Mutating a minibinder against a bacterial helix-turn-helix protein

Target, a bacterial DNA-binding helix-turn-helix protein: MTNKNDCGKLKLTKKEEGEILNNRIEEYRKPLGLSQHRLGKKIGISRVSINKIETGKTIPTLKIANDIANALGVCMYQIFDLDGTGEYRCNNCDCGYS

Starting minibinder, 86 residues: SPDSLRVSVEYKSQDRAIISLADRRRGREYRALVELEDDRIRFLMLARREGDGEAEPIPFSSASLAARKALYAAARRVLREMLARQ

Computed backbone of the complex, before any changes:
Amino acid sequence: MTNKNDCGKLKLTKKEEGEILNNRIEEYRKPLGLSQHRLGKKIGISRVSINKIETGKTIPTLKIANDIANALGVCMYQIFDLDGTGEYRCNNCDCGYS
Amino acid sequence: SPDSLRVSVEYKSQDRAIISLADRRRGREYRALVELEDDRIRFLMLARREGDGEAEPIPFSSASLAARKALYAAARRVLREMLARQ
């Protein structure tokens, strides 16, 4: 028996989780008093769609991601972990910078 | 003192908080989402609400000087409190 079971578990876990786009949508909508329903209404998609995006069940299209960012008044890099680092920073803008 | 800005803080986690400023004279409220990053506070987003209207995201530069100073002062207190809990 090889150690592929452990490597397979690592790859399987990483692969099955690797299609998740981590985000901070809830953290940014709450100070605005926006429910998932109202955020969806602002950008023309359903509450269910917002929930799936927020919980990582669906990766939004580029247009939808941008619409969410605009509704929340921040750039996409502050909201979505687009570079996989978990830093939520854009080197080319001063958004979110203190 | 006749300070029109009232400050409150809601801690969301070890490294996240919301700083609220109520400006009763002008009927407006600011809310700042902040994050602890190493030894400093990062402002993630600023919202402003006029009266009973909806809150809107605003650039930090759109806040009054008094509001910005109050936000920085509150952020320094938040920083010290978060670090003390580490």
């Amino acid at each position: 028996m090889t150690n592929k079971n452990d490597c397979g578990k690592l790859k399987l876990t990483k692969k099955e989780e690797g299609e998740i786009l981590n985000n901070r949508i809830e953290e940014y909508r709450k100070p605005l008093g926006l429910s998932q329903h109202r955020l969806g209404k602002k950008i023309g998609i359903s509450r269910v769609s917002i929930n799936k995006i927020e919980t990582g069940k669906t990766i939004p299209t580029l247009k939808i991601a941008n619409d969410i960012a605009n509704a929340l008044g921040v750039c996409m890099y502050q909201i979505f972990d687009l570079d996989g680092t978990g830093e939520y920073r854009c080197n080319n803008c001063d958004c979110g910078y203190s | 003192s006749p300070d029109s800005l009232r400050v409150s803080v809601e801690y969301k986690s070890q490294d996240r908080a919301i700083i609220s400023l109520a400006d009763r004279r002008r009927g407006r409220e600011y809310r700042a989402l902040v994050e602890l990053e190493d030894d400093r506070i990062r402002f993630l987003m600023l919202a402003r609400r006029e009266g009973d209207g909806e809150a809107e995201p605003i650039p930090f530069s759109s806040a009054s000087l008094a509001a910005r100073k109050a936000l920085y002062a509150a952020a320094r207190r938040v920083l010290r409190e978060m670090l003390a809990r580490q």

The site centred on a hydrophobic patch, target Y28, P31, L32 and V74, covered by binder strand residues R31, L33, L44 and M45 and loop residues A55 and P57. Salt bridges surrounded it: binder R16 to target E27, binder E35 to target R24, binder E37 to target R89, and binder E54 to target R38 and K42. All structures and binding effects here were computed, not measured. Each mutant was compared with the parent sequence, the best binder up to that point.

1. A47L+A55P replaced two binder alanines: A47 grazed target P31 and L32, and A55 rested on target L32. With these mutations, the binder was predicted to grip the target far worse, and both were dropped. No reliable bound structure emerged. Leucine may have crowded the patch, or proline may have distorted the loop.

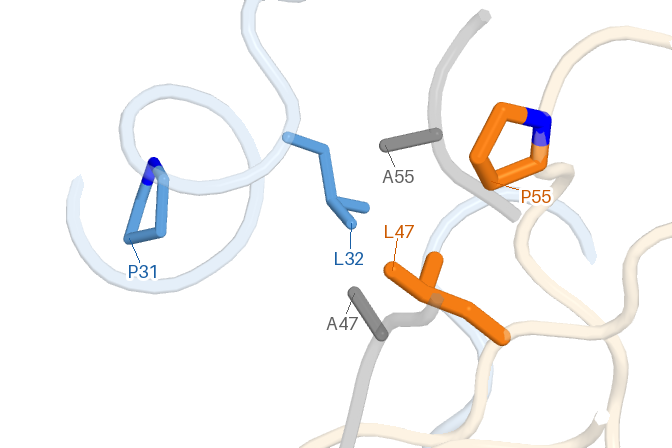
A55P and A47L near target P31 and L32, with old side chains gray, new ones orange and target residues blue. Only one of the repeated predictions is pictured each time, with dashes for its possible hydrogen bonds; the text goes by what most predictions agree on, which may be fewer bonds.

2. I41M+A55F changed binder I41, which brushed target S98, and binder A55, which lay against target L32. The predicted outcome for binding was essentially no change, so the parent sequence stayed. Binder M41 made no lasting contact, while F55 still lay against target L32. The loop apparently had room for a ring, although the ring found no additional partner.

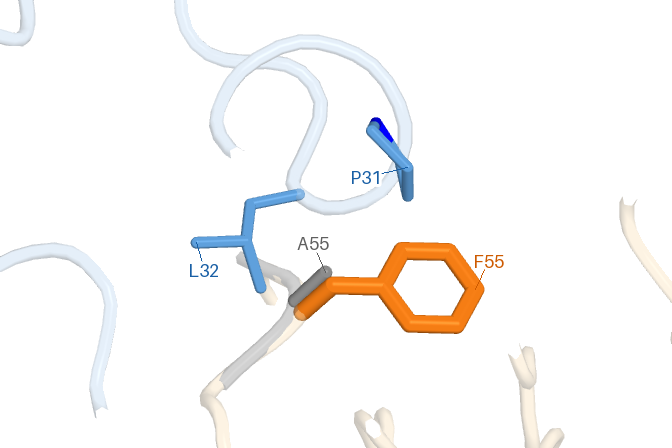
A55F near target P31 and L32.

3. E35D+R42N+E54Q altered three charged binder residues. E35 had paired with target R24, and E54 with target R38 and K42. Binder R42, close to the like charges of target R24 and R89, had leaned on R89 and hydrogen-bonded to the target Y88 backbone. According to the model, the mutations likely diminished binding, and they were discarded. The mutant could not be placed with confidence. Shortening one acid and neutralizing another plausibly weakened their salt bridges, and asparagine lacked arginine's reach.

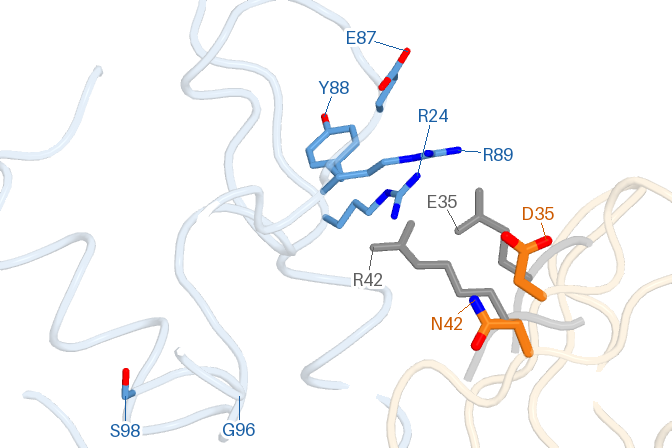
R42N and E35D with target residues including R24, Y88 and R89.

4. E35Q+R40E changed binder E35, the partner of target R24, and binder R40, which hydrogen-bonded to target S98. Compared with the parent sequence, the pair produced looser predicted binding and was not kept. Its contacts were uncertain. Glutamine cannot form a salt bridge and glutamate lacks arginine's hydrogen-bond donors, so either mutation could have been responsible.

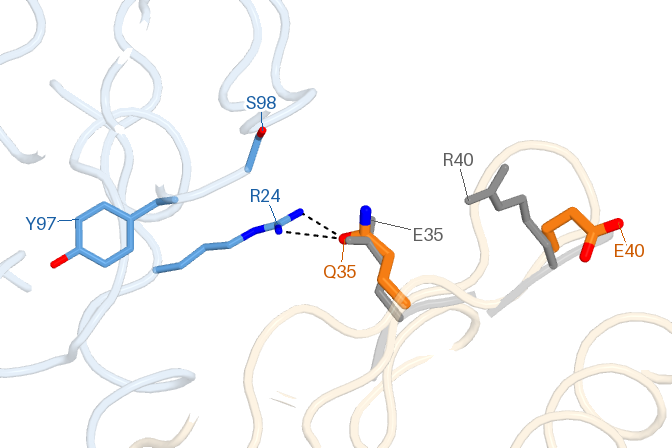
E35Q and R40E with target R24, Y97 and S98.

5. E29V+D38R+E56R involved binder E29 and D38, neither in regular contact with the target, and binder E56, which skimmed target L32. The computed result was an improvement, and this mutant became the parent sequence. The new side chains touched no more than the old ones, but binder I18 now met target K30, and binder A47 settled against target P31 and L32. Removing three acids may have shifted the electrostatics or the seating of the sheet; the contacts singled out no one mutation.

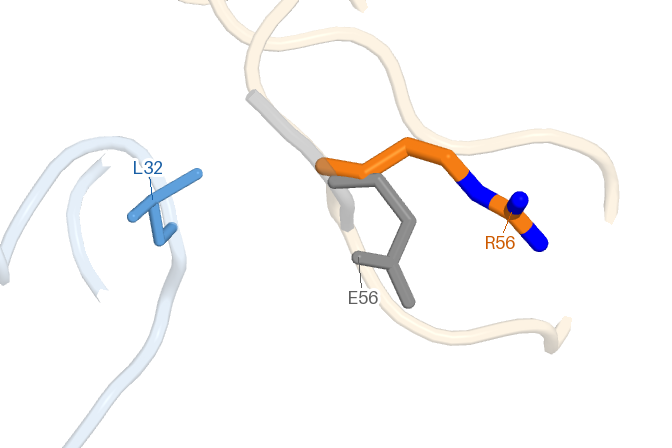
E56R near target L32.

6. K12L replaced a binder loop lysine that had no persistent target contact. For this mutant, modelled binding improved, and it became the parent sequence. Binder L12 lay against target E27, and binder E10 gained a salt bridge to target K30. Leucine probably suited the nonpolar stem of the target glutamate, since even a charged residue offers some hydrocarbon surface to cover.

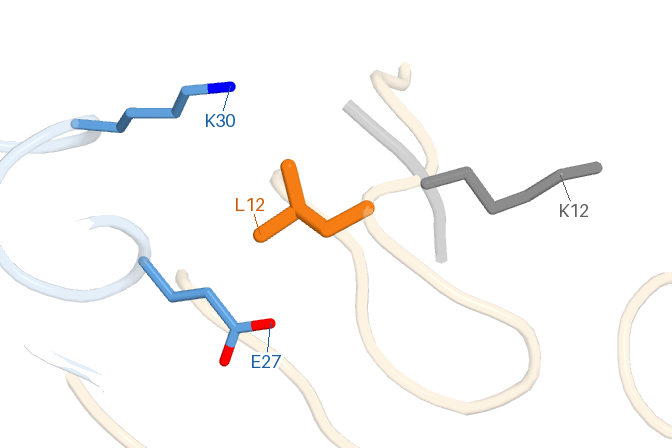
K12L near target E27 and K30.

7. E10Q+R40N+R42D changed binder E10, paired with target K30; binder R40, by now only grazing target S98; and binder R42, near the like charge of target R89. With these mutations, the binder's predicted grip was far worse, and none was retained. The model found no dependable placement. An acid facing target R89 looked favorable by charge alone, but any benefit may have been outweighed by losing the bridge to target K30 or the long arginine side chains.

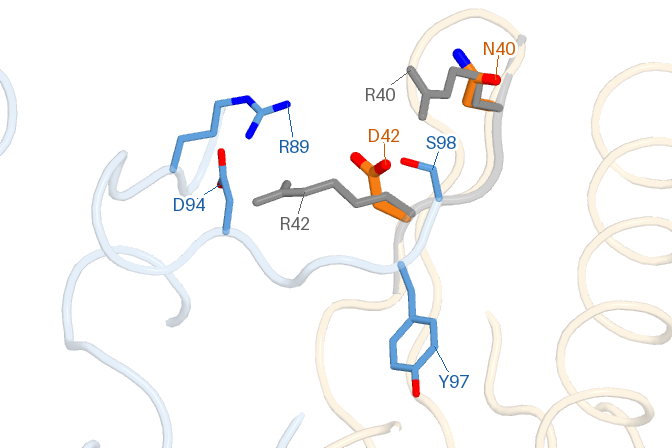
R42D and R40N laid onto the parent's pose, with target R89, D94, Y97 and S98.

8. E37D+Y72R shortened the binder acid paired with target R89 and replaced a binder helix tyrosine that lacked a steady target partner. The predicted outcome was an improvement, and both were carried forward. Binder D37 kept the salt bridge, R72 lay against target Y97 and hydrogen-bonded to it, and binder R42 again leaned on target R89. Arginine's length and flat, hydrogen-donating tip plausibly suited the target tyrosine, although neither mutation was tested alone.

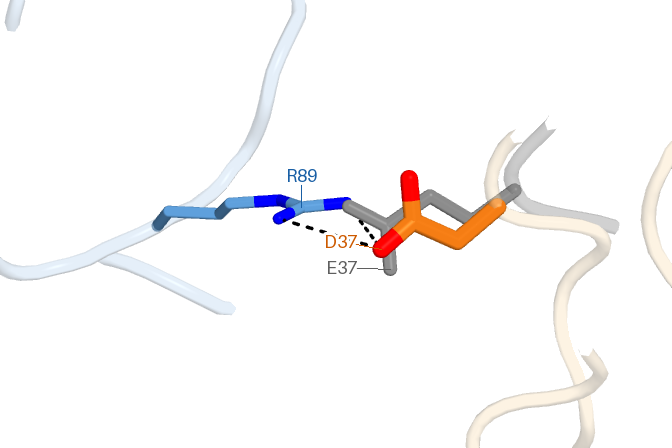
E37D near target R89.

9. R31Q replaced the binder arginine lying across target P31. The model indicated that this likely diminished binding greatly, so the arginine stayed. No trustworthy complex was obtained. Binder R31 had shown no salt bridge, so its long side chain may have mattered as a cover for the proline, though that contact alone hardly explained the size of the loss.

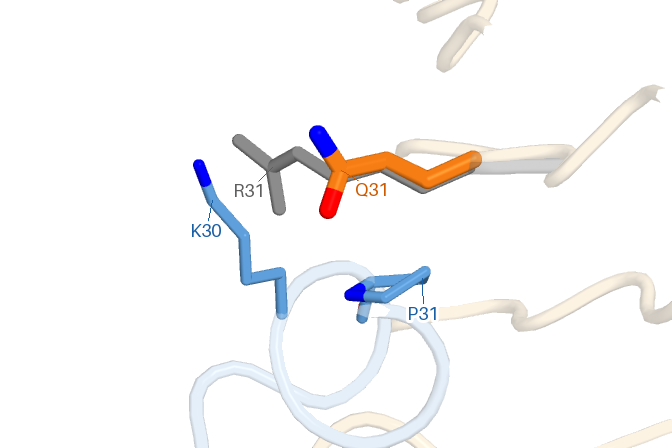
R31Q near target K30 and P31.

10. E10H+L44W altered binder E10, bridged to target K30, and binder L44, which sat against target Y28 and made a backbone hydrogen bond with target Q78. Relative to the parent sequence, the pair gave far looser computed binding and was dropped. The binding geometry was unresolved. Tryptophan may have been too bulky beside target Y28, and a mostly neutral histidine would have been a poor partner for lysine.

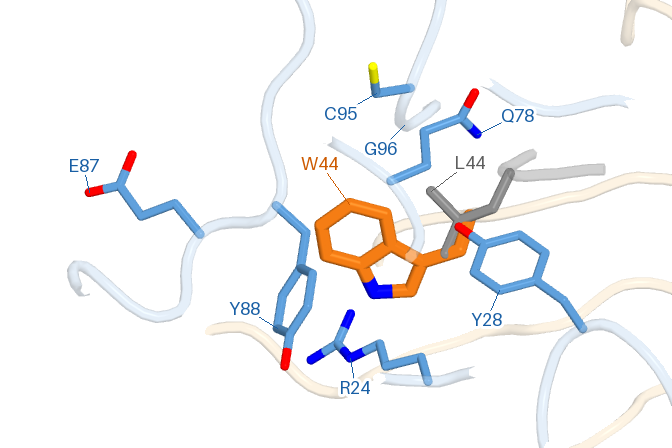
L44W with target residues including R24, Y28 and Q78.

11. P2I+D39G changed two binder loop residues with no sustained target contact. The prediction showed no real change from the parent sequence, which was kept. Neither new residue engaged the target, which probably explained the indifference.

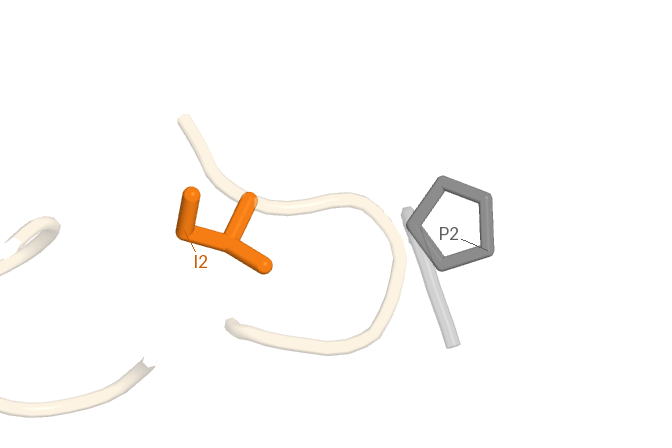
P2I with the old binder laid onto the new pose and no target residue close enough to draw.

12. Q14N+E50D shortened two binder side chains, one in a loop and one on a strand, neither consistently touching the target. For this mutant, binding was expected to persist about unchanged, and the parent sequence stood. The replacements also made no stable contact, and presumably preserved enough of the original chemistry to leave the fold alone.

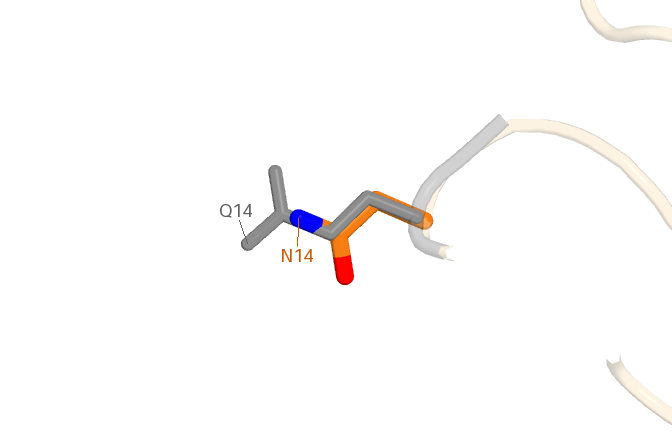
Q14N, with no target residue near enough to show.

13. I41T+R72F changed binder I41, lightly touching target Y97 and S98, and binder R72, which pressed on target Y97 and hydrogen-bonded to it. With this pair, the binder was predicted to hold the target far less well, and both were rejected. Neither new residue kept a contact, and binder R42 no longer rested on target R89. Phenylalanine, like the original tyrosine, did not engage target Y97, suggesting that a ring could not stand in for arginine. I41T may also have contributed.

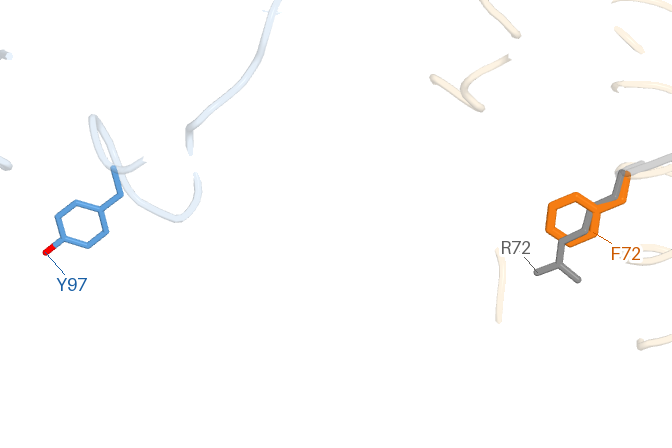
R72F with target Y97.

14. R40H+F43D replaced binder R40, at the fringe of target S98, and binder F43, which lay against target Y97 and shared a backbone-to-backbone hydrogen bond with it. The predicted outcome was a steep decline, and the parent sequence remained. No convincing bound arrangement appeared. Aspartate has no aromatic surface and forms strands poorly, so it may have undone both contacts with target Y97, though its effect was not separated from that of R40H.

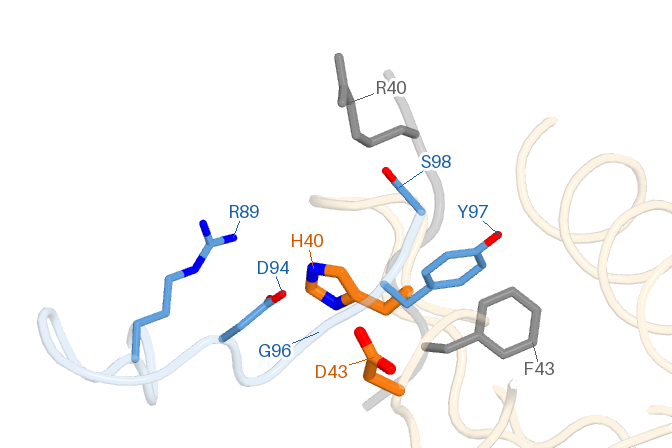
F43D and R40H laid onto the parent's pose, with target residues including Y97 and S98.

15. R16E+R31K+E54N changed binder R16, which lay along target R24 and E27 and formed a salt bridge with the latter; binder R31, over target P31; and binder E54, paired with target R38 and K42. By the model's account, the mutations likely weakened binding severely, and they were set aside. The new contacts could not be established. Binder E16 would probably have repelled target E27, N54 could not form salt bridges, and lysine's fitness at position 31 remained unknown.

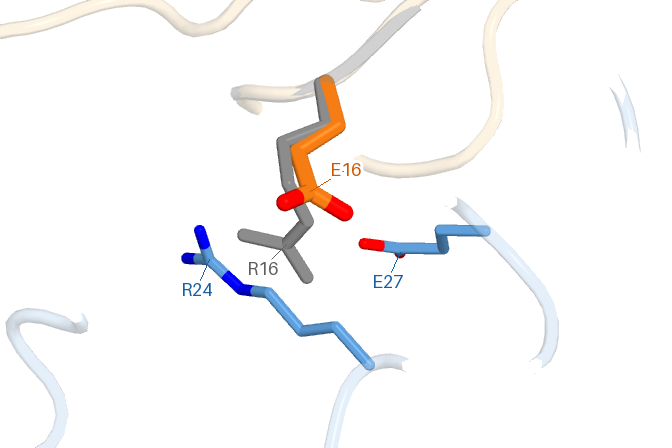
R16E laid onto the parent's pose, with target R24 and E27.

16. R16E+E35W+I41S changed binder R16 and E35, the salt-bridge partners of target E27 and R24 respectively, and binder I41, which brushed target Y97 and S98. Compared with the parent sequence, the mutant gave far looser predicted binding and was discarded. Its position on the target was uncertain. Removing both neighboring salt bridges was a plausible cause, though tryptophan's bulk or serine's effect on the strand could have added to it.

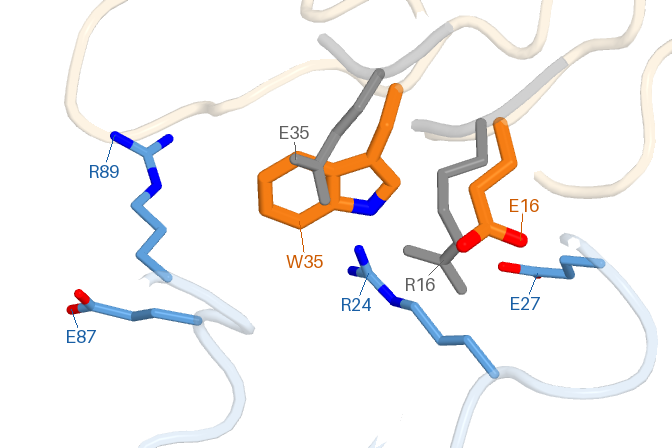
R16E and E35W laid onto the parent's pose, with target R24, E27, E87 and R89.

The best design carried K12L+E29V+E37D+D38R+E56R+Y72R. It was predicted to bind far better than the starting minibinder, with a confidently modelled interface.

Final sequence: SPDSLRVSVEYLSQDRAIISLADRRRGRVYRALVELDRDRIRFLMLARREGDGEARPIPFSSASLAARKALRAAARRVLREMLARQ

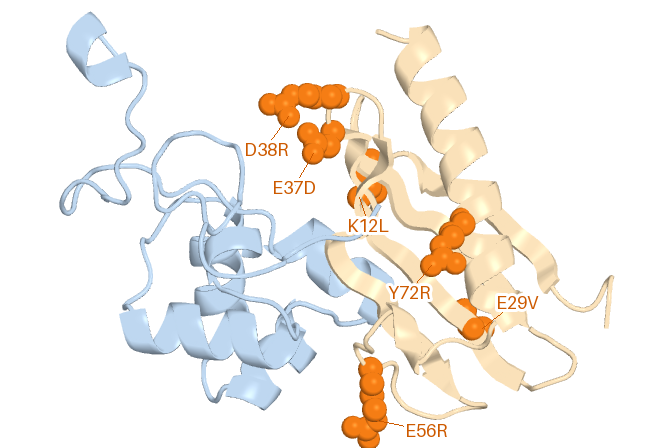
The final complex, with the target pale blue, the binder pale orange and side chains that differ from the start as orange spheres.

The predictions favored a binder that covered target Y28, P31, L32 and V74 with small or medium nonpolar side chains, here I18, L33, L44, M45, A47, A55 and P57. Single mutations supported leucine over lysine at binder position 12, against target E27, and arginine over glutamine at position 31, over target P31.

Around that patch, they favored complementary charges: binder E10 for target K30, R16 for target E27, E35 for target R24, an acid at 37 for target R89, and E54 for target R38 and K42. Target Y97 was best served by binder F43 together with an arginine at 72. Binder R42 was worth keeping despite the like charge of target R89. These preferences rested on modelled contacts and combined mutations, so each was less certain individually.

The predictions disfavored mutants that neutralized or reversed the salt-bridging residues, added bulk at binder positions 44 or 47, or placed proline at 55, aspartate at 43 or phenylalanine at 72, always alongside other mutations. Changes away from the interface mostly made little predicted difference, although the set replacing three peripheral acids was favored.